Antibody mutations against a bacterial Mrr-like domain

This site asks an antibody to meet hydrophobic side chains that lie among charged and polar ones, across a patch of helices, strands and loops. Covering the greasy parts sheds water favorably, but any polar group buried along the way needs a new partner. The target is a bacterial restriction system protein with an Mrr-like N-terminal domain, and the binder is an antibody Fv. Structures and outcomes alike are computed by a model, not measured.

Target sequence: MSKPDQIEVENVNHPDRRHNVDATKYQAVRKTLLEILPAKSPGLTQKQVQEQIKAKLPDELFPGGAKSGWWAKTVQLDLEAKSIIVRERTTPLRWYRS

Starting Fv: VH: QVQLLESGAELARPGASVKLSCKASGYTFTKAFMQWVRQRPGQGLEWIGAIFPGDGNTRYSQKFKGKATLTADTSSSTASMQLSSLASEDSAVYYCARIQIDYAYWGQGTSVTVSS VL: DIQMTQSPSSLSASLGGKVTITCKANQDIYDGVAWYQHKPGKGPRLLIYYASKLESGISSRFSGSGSGRDYSFSISNLEPEDAATYYCLQLYNLPLTFGGGTKLEIK

Folding the sequences together gives this model.
């Protein structure tokens, strides 16, 4: 009864806005992002993140990789708002753990 | 290898300001946050804030807003913290650090003593 | 702000023994915790990151565990150099917050 089902996430593009997402999925995506993102520049592109996330997320939480792209971006925006990752202003953009 | 070399000890009077510096080497200064932490005598560690030297973005603990000002000079790879309106409770050791979830590098600490 | 309640504030233990230190967050922090050793005159030293991962070059006598809000840190086979103050640090969100510290004395 006391387990939270949702977590409030931030969005670096809208720092005054918060919304709730599934906490179990958030934890899985956050863990996976922190494993795949480099500890220094150069970072991964959005395409590279999307591909690696889809391959690594648990199928029982993300059957057939459903919604993995939305979840990757959602948690990326949260981590960037928390200053855990940063974007590089390259073409295309890249992200790494700062 | 990453090194963070902090400036020397400071002795100041109440109401003065001091500026502490942290010279970074062994990594790309503009591409990582520099963090500041203090420890008052007999107390634990407190996070003060962080700066990203590449764009100058800063983050401050609410307690230190108005007290601490973080800057970075990319040409010298030096981060600085100015402490203003010093009081006895600002006497502490101040660290610069690179702190992430999977690594940390710390300076040696700079002692600030505020006395009349 | 995320508060980290660290226990105990101090403890004494014998060489060769084992100690356990705990930190409780006031919200879930998703393994976003590190454990540090701090000795006077030196910068803090990272021992454990991401709740349970051993930092490179650190003895396997140090270990961490936990999830959600509740995290533990242990030192086994205590040695004299383990006398220090130990801190948890949450890195889930800003402001970064430390536990109050645990001063460990070796008898």

Residues are numbered sequentially along each chain, not by an antibody convention. In the starting model, the heavy chain covers the target's Ser41 and the stretch from Ser83 to Ser98, while the light chain lies mainly against the helix carrying Tyr26 and Arg30. Each candidate is built from the running best, initially the starting Fv.

1. With light-chain Asn93Glu, predicted binding comes out far weaker than for the running best. This CDR-L3 asparagine hydrogen-bonds to the target's Glu10 and rests against Lys82, whereas the mutant cannot be placed reliably. Glutamate loses the amide donor and would bring a negative charge toward Glu10, which probably outweighs any attraction to the lysine.

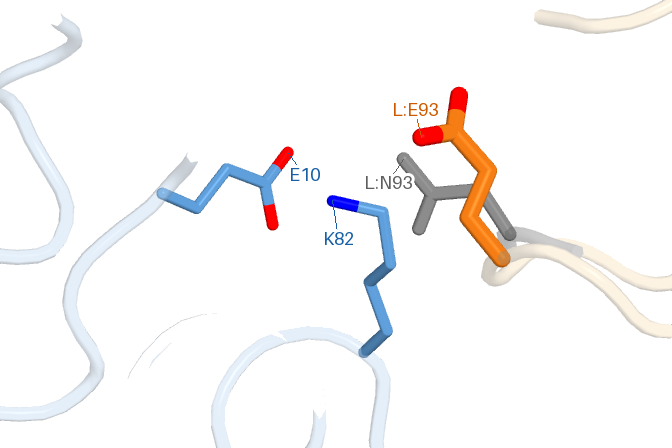
Light-chain Asn93Glu laid onto the earlier pose near Glu10 and Lys82, with the old side chain gray, the new one orange and target residues blue. The close-ups each come from a single predicted structure, whose polar contacts are dashed; the description keeps to bonds found in a majority of the models.

2. With heavy-chain Tyr103His, the modelled binder holds the target much less firmly. The CDR-H3 tyrosine hydrogen-bonds to the backbone of target Ser98, while the shorter histidine only grazes Ala39. The pose shifts, and despite new hydrogen bonds elsewhere, light-chain Tyr30 comes away from target Ile7 and Tyr26. The cost may lie in that wider rearrangement more than in the tyrosine's own bond.

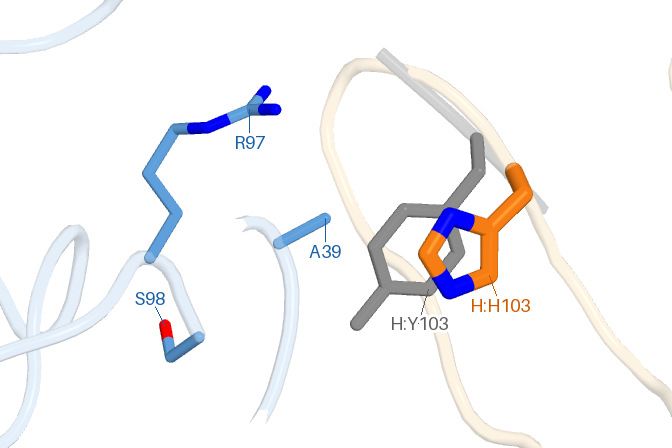
Heavy-chain Tyr103His with target Ala39, Arg97 and Ser98.

3. Per the model, binding after heavy-chain Phe33Ile and light-chain Asp31Arg drops sharply. The CDR-H1 phenylalanine lies against target Ser83, Val86 and Ser98, and the CDR-L1 aspartate just reaches target Gln27. The candidate has no dependable pose. Losing a flat ring could hurt, as could adding a positive charge near a basic helix, but the two mutations cannot be separated here.

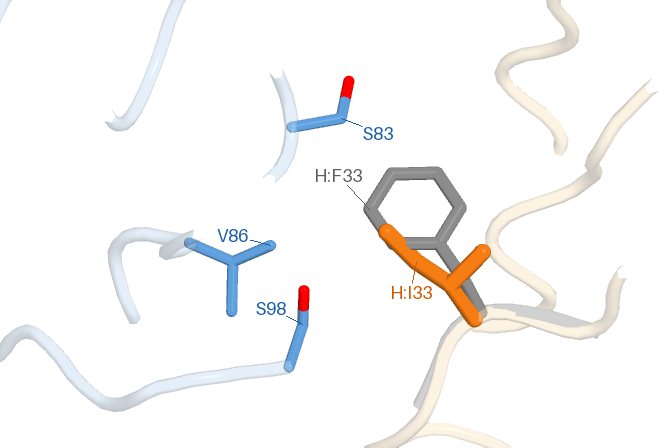
Heavy-chain Phe33Ile laid onto the earlier pose beside target Ser83, Val86 and Ser98.

4. Judged against the running best, light-chain Ser52Asn/Leu91Ile confers improved predicted binding. Position 52, in CDR-L2, has no persistent contact before or after, and either side chain at 91, in CDR-L3, only brushes target Arg30 and Ile84. Heavy-chain Tyr103 even loses its hydrogen bond to target Ser98, so that bond seems dispensable. The contacts do not explain the gain, and neither mutation can be credited alone. Both are carried forward.

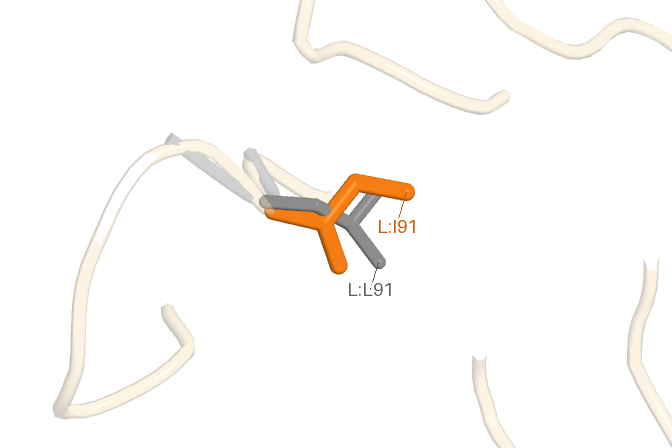
Light-chain Leu91Ile, with no target residue close enough to draw.

5. With light-chain Tyr92Trp, computed binding is far weaker than for the running best. The CDR-L3 tyrosine sits against target Tyr26, Arg30 and Lys82, and hydrogen-bonds to Tyr26. With tryptophan, the model finds no convincing arrangement. The fused ring is probably too broad for the space among these side chains.

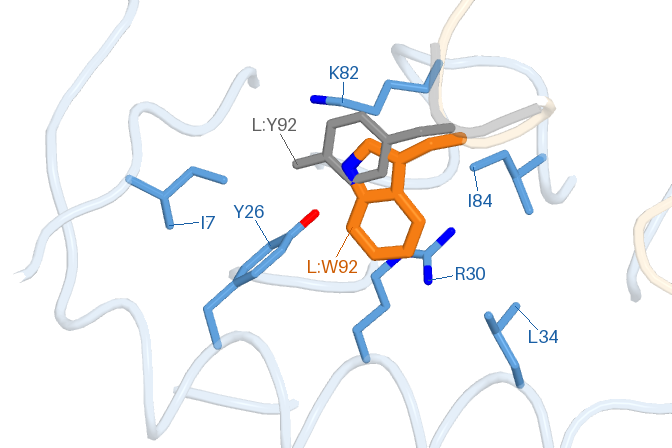
Light-chain Tyr92Trp laid onto the earlier pose among target Ile7, Tyr26, Arg30, Leu34, Lys82 and Ile84.

6. With heavy-chain Phe33Met, the Fv is predicted to hold the target much less firmly. Methionine meets target Ser83 and Ser98, as phenylalanine does in the running best, but the pose moves. New contacts form elsewhere, while heavy-chain Gln100 loses its hydrogen bond to the target's Ile84 backbone and heavy-chain Ile101 leaves target Leu34. The rigid phenyl ring may help seat the neighboring CDR-H3 in a way a flexible chain cannot.

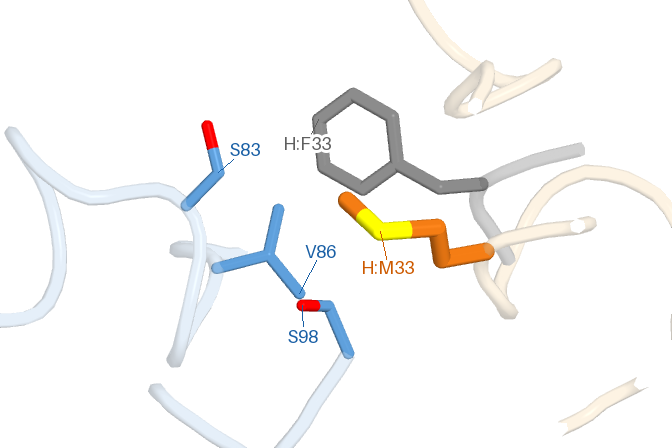
Heavy-chain Phe33Met with target Ser83, Val86 and Ser98.

7. Modelled binding after heavy-chain Phe33Tyr/Asn57Arg falls steeply. Tyrosine keeps the ring contacts, reaches target Val86 and hydrogen-bonds to Ser83. In CDR-H2, arginine skims target Glu80, where asparagine had no regular partner. However, heavy-chain Arg59 loses its own bond to Ser83, heavy-chain Ile101 leaves Leu34, and light-chain Tyr30 leaves Ile7. The hydrogen bonds gained here and in the light chain apparently fail to repay that lost packing, though either mutation could be responsible.

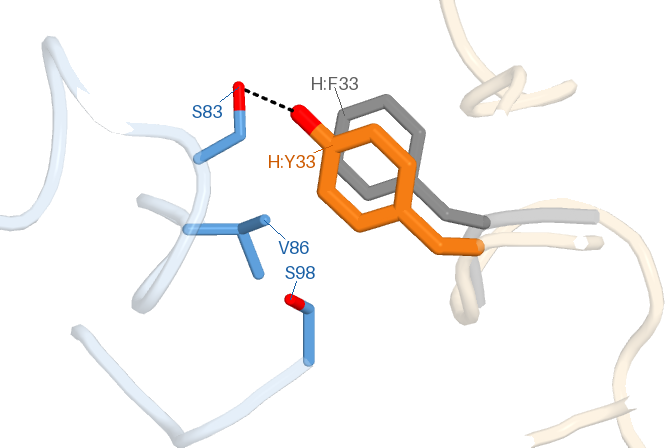
Heavy-chain Phe33Tyr with target Ser83, Val86 and Ser98.

8. Against the running best, heavy-chain Lys31Tyr with light-chain Tyr92Ser greatly diminishes predicted binding. The CDR-H1 lysine forms a salt bridge with target Glu88, a hydrogen bond to Ser41 and a backbone hydrogen bond with Tyr96. Tyrosine cannot supply that charge, and serine at 92 removes the ring lying against target Tyr26, Arg30 and Lys82. No trustworthy pose remains, and either loss might suffice.

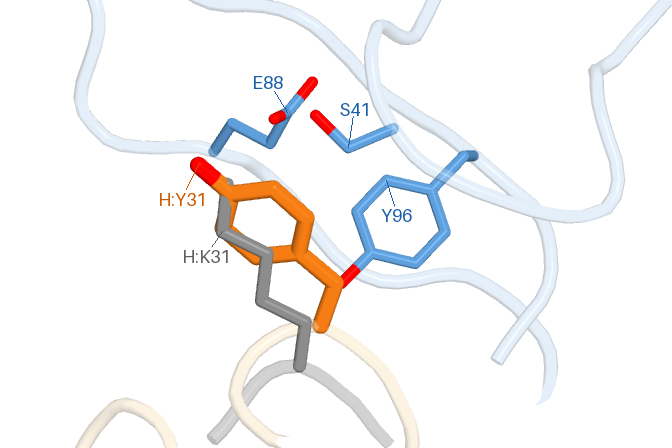
Heavy-chain Lys31Tyr with target Ser41, Glu88 and Tyr96.

9. With light-chain Ile29Glu, predicted binding comes out much weaker than for the running best. The isoleucine has only glancing contact with target Arg30, yet the mutant's placement becomes uncertain. This position commonly points inward to support CDR-L1, so a carboxylate may unsettle the loop instead of pairing with the arginine.

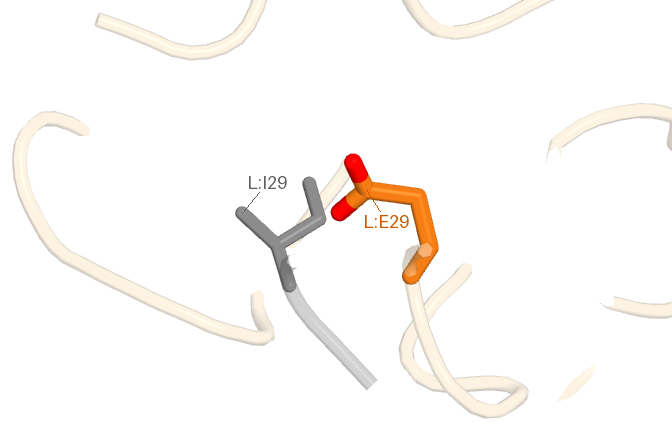
Light-chain Ile29Glu, with no target residue near enough to show.

10. With light-chain Ile29Asp/Tyr30Gln, the modelled binder again holds the target far less firmly. Tyr30 spreads across target Ile7, Tyr26, Gln27 and Arg30, and the double mutant has no reliable pose. Glutamine gives up that aromatic surface, but since an acid at 29 is already costly alone, this candidate says little about position 30 itself.

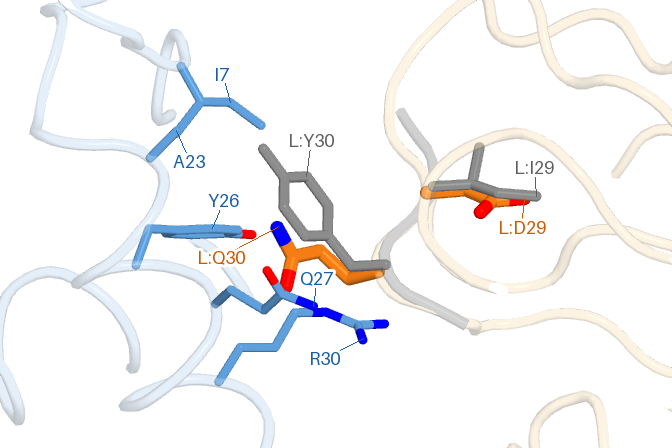
Light-chain Ile29Asp/Tyr30Gln laid onto the earlier pose near target Ile7, Ala23, Tyr26, Gln27 and Arg30.

11. Per the model, binding after light-chain Gly32Ser moves upward. Glycine at this CDR-L1 position makes no lasting contact, whereas serine hydrogen-bonds to target Arg30. A small hydroxyl plausibly gives the guanidinium group a partner without crowding the aromatic residues around it. The mutation joins the running best.

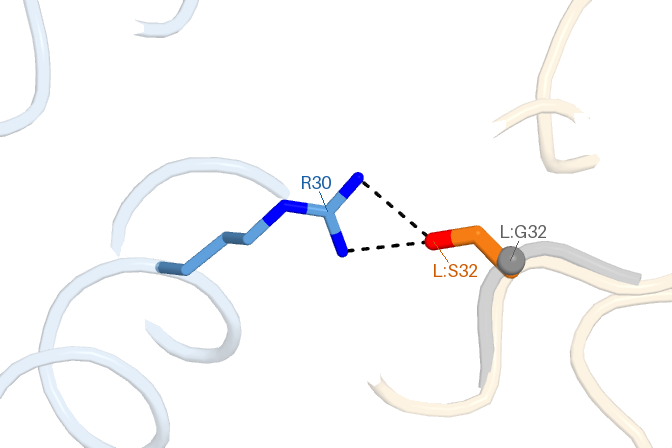
Light-chain Gly32Ser with target Arg30.

12. Judged against the running best, light-chain Tyr92Phe confers better predicted binding. The hydrogen bond to target Tyr26 disappears, but the ring stays against Tyr26, Arg30 and Lys82 and now also meets Ile7. The site appears to value a single aromatic ring, and dropping the hydroxyl may ease its burial beside the isoleucine. Phenylalanine is kept.

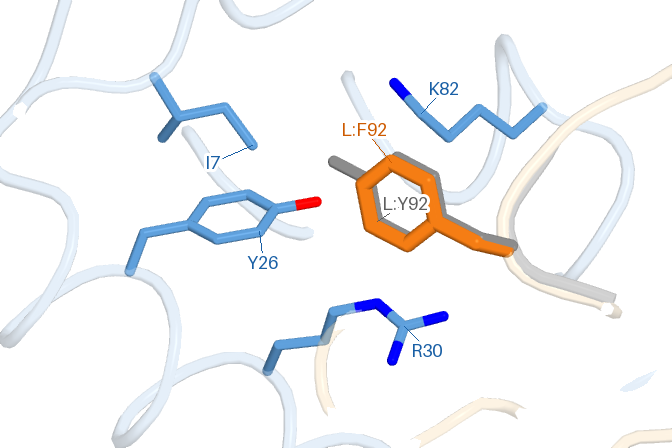
Light-chain Tyr92Phe among target Ile7, Tyr26, Arg30 and Lys82.

13. With light-chain Asp31Asn, computed binding is about equal to that of the running best. Aspartate only brushes target Gln27, and asparagine makes no consistent contact. The negative charge seems to contribute little, although this does not show that a bulky positive residue would be tolerated. Aspartate stays.

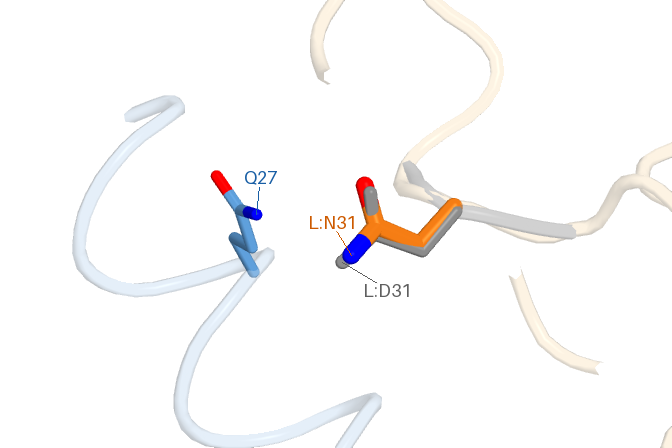
Light-chain Asp31Asn with target Gln27.

14. With light-chain Tyr30Leu, the Fv is expected to hold the target less firmly. Leucine keeps contact with target Tyr26 and Gln27 but loses Ile7 and the backbone hydrogen bond with Arg30. Heavy-chain Gln100 also trades its contact with target Arg97 for a bond to the Ser98 backbone. Hydrophobicity alone seems to cover only part of what the longer, flatter tyrosine does, and tyrosine remains.

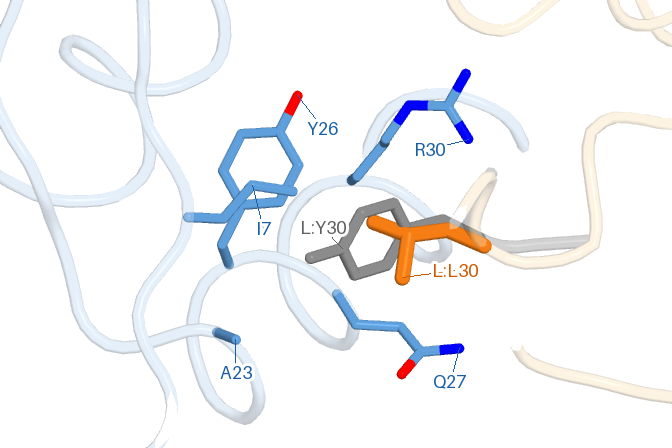
Light-chain Tyr30Leu with target Ile7, Ala23, Tyr26, Gln27 and Arg30.

15. Modelled binding after heavy-chain Tyr103Val and light-chain Phe92Ile moves far downward. Valine gives up the tyrosine's already faint contacts. Isoleucine merely grazes target Arg30, Lys82 and Ile84, leaving Ile7 and Tyr26. Light-chain Tyr30 also slips off Tyr26, and light-chain Asp28 approaches the like-charged target Asp5. This fits a need for a ring at 92, but shortening heavy-chain 103 is also costly alone in the histidine candidate, so the cause remains ambiguous.

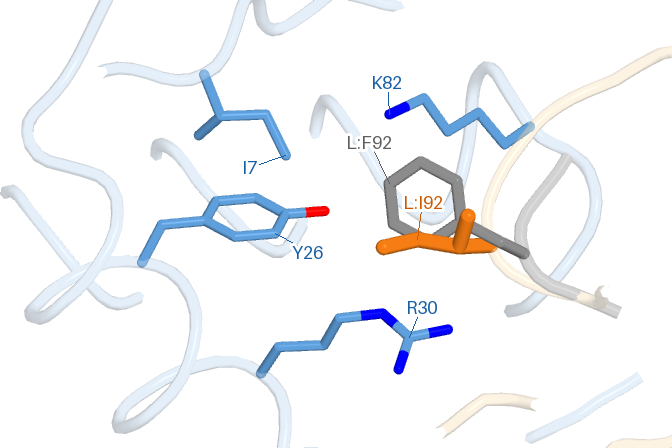
Light-chain Phe92Ile with target Ile7, Tyr26, Arg30 and Lys82.

The best design overall is candidate 12, which carries light-chain Gly32Ser/Ser52Asn/Leu91Ile/Tyr92Phe and an unchanged heavy chain. Its interface is modelled with confidence, and its predicted binding is far better than that of the starting Fv.

Final Fv: VH: QVQLLESGAELARPGASVKLSCKASGYTFTKAFMQWVRQRPGQGLEWIGAIFPGDGNTRYSQKFKGKATLTADTSSSTASMQLSSLASEDSAVYYCARIQIDYAYWGQGTSVTVSS VL: DIQMTQSPSSLSASLGGKVTITCKANQDIYDSVAWYQHKPGKGPRLLIYYANKLESGISSRFSGSGSGRDYSFSISNLEPEDAATYYCLQIFNLPLTFGGGTKLEIK

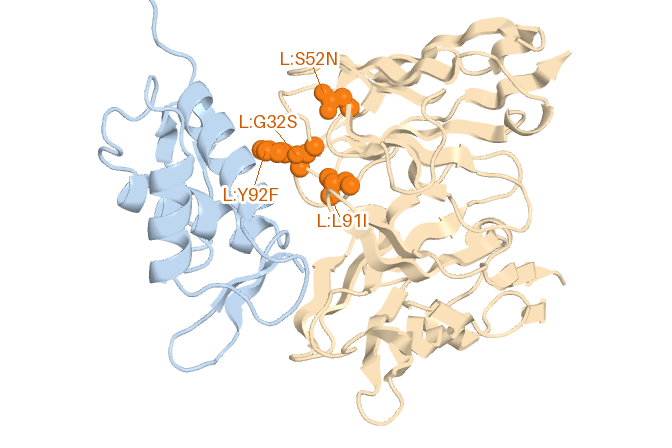
The final complex, with the target pale blue, the binder pale orange and the side chains that differ from the start shown as orange spheres.

The predictions favor a light chain that sets single aromatic rings against the target's Ile7, Tyr26 and Arg30, with tyrosine at 30 and phenylalanine at 92. They favor small, neutral polar partners for the nearby charges: light-chain Ser32 for target Arg30, and Asn93 for Glu10. Light-chain 29 does best left hydrophobic, while 31 accepts aspartate or asparagine.

In the heavy chain, they favor keeping Phe33 against target Ser83, Val86 and Ser98, and Tyr103 despite its slight contacts. Heavy-chain Lys31 and Asp102 pair with target Glu88 and Arg97, Phe52 and Ile101 cover Val86 and Leu34, and Gln100 bonds to the Ile84 backbone, although none of these is tested alone. The model disfavors acids at light-chain 29 and 93, tryptophan at light-chain 92, aliphatic stand-ins for the interface rings, and new hydrogen bonds that come at the expense of existing packing.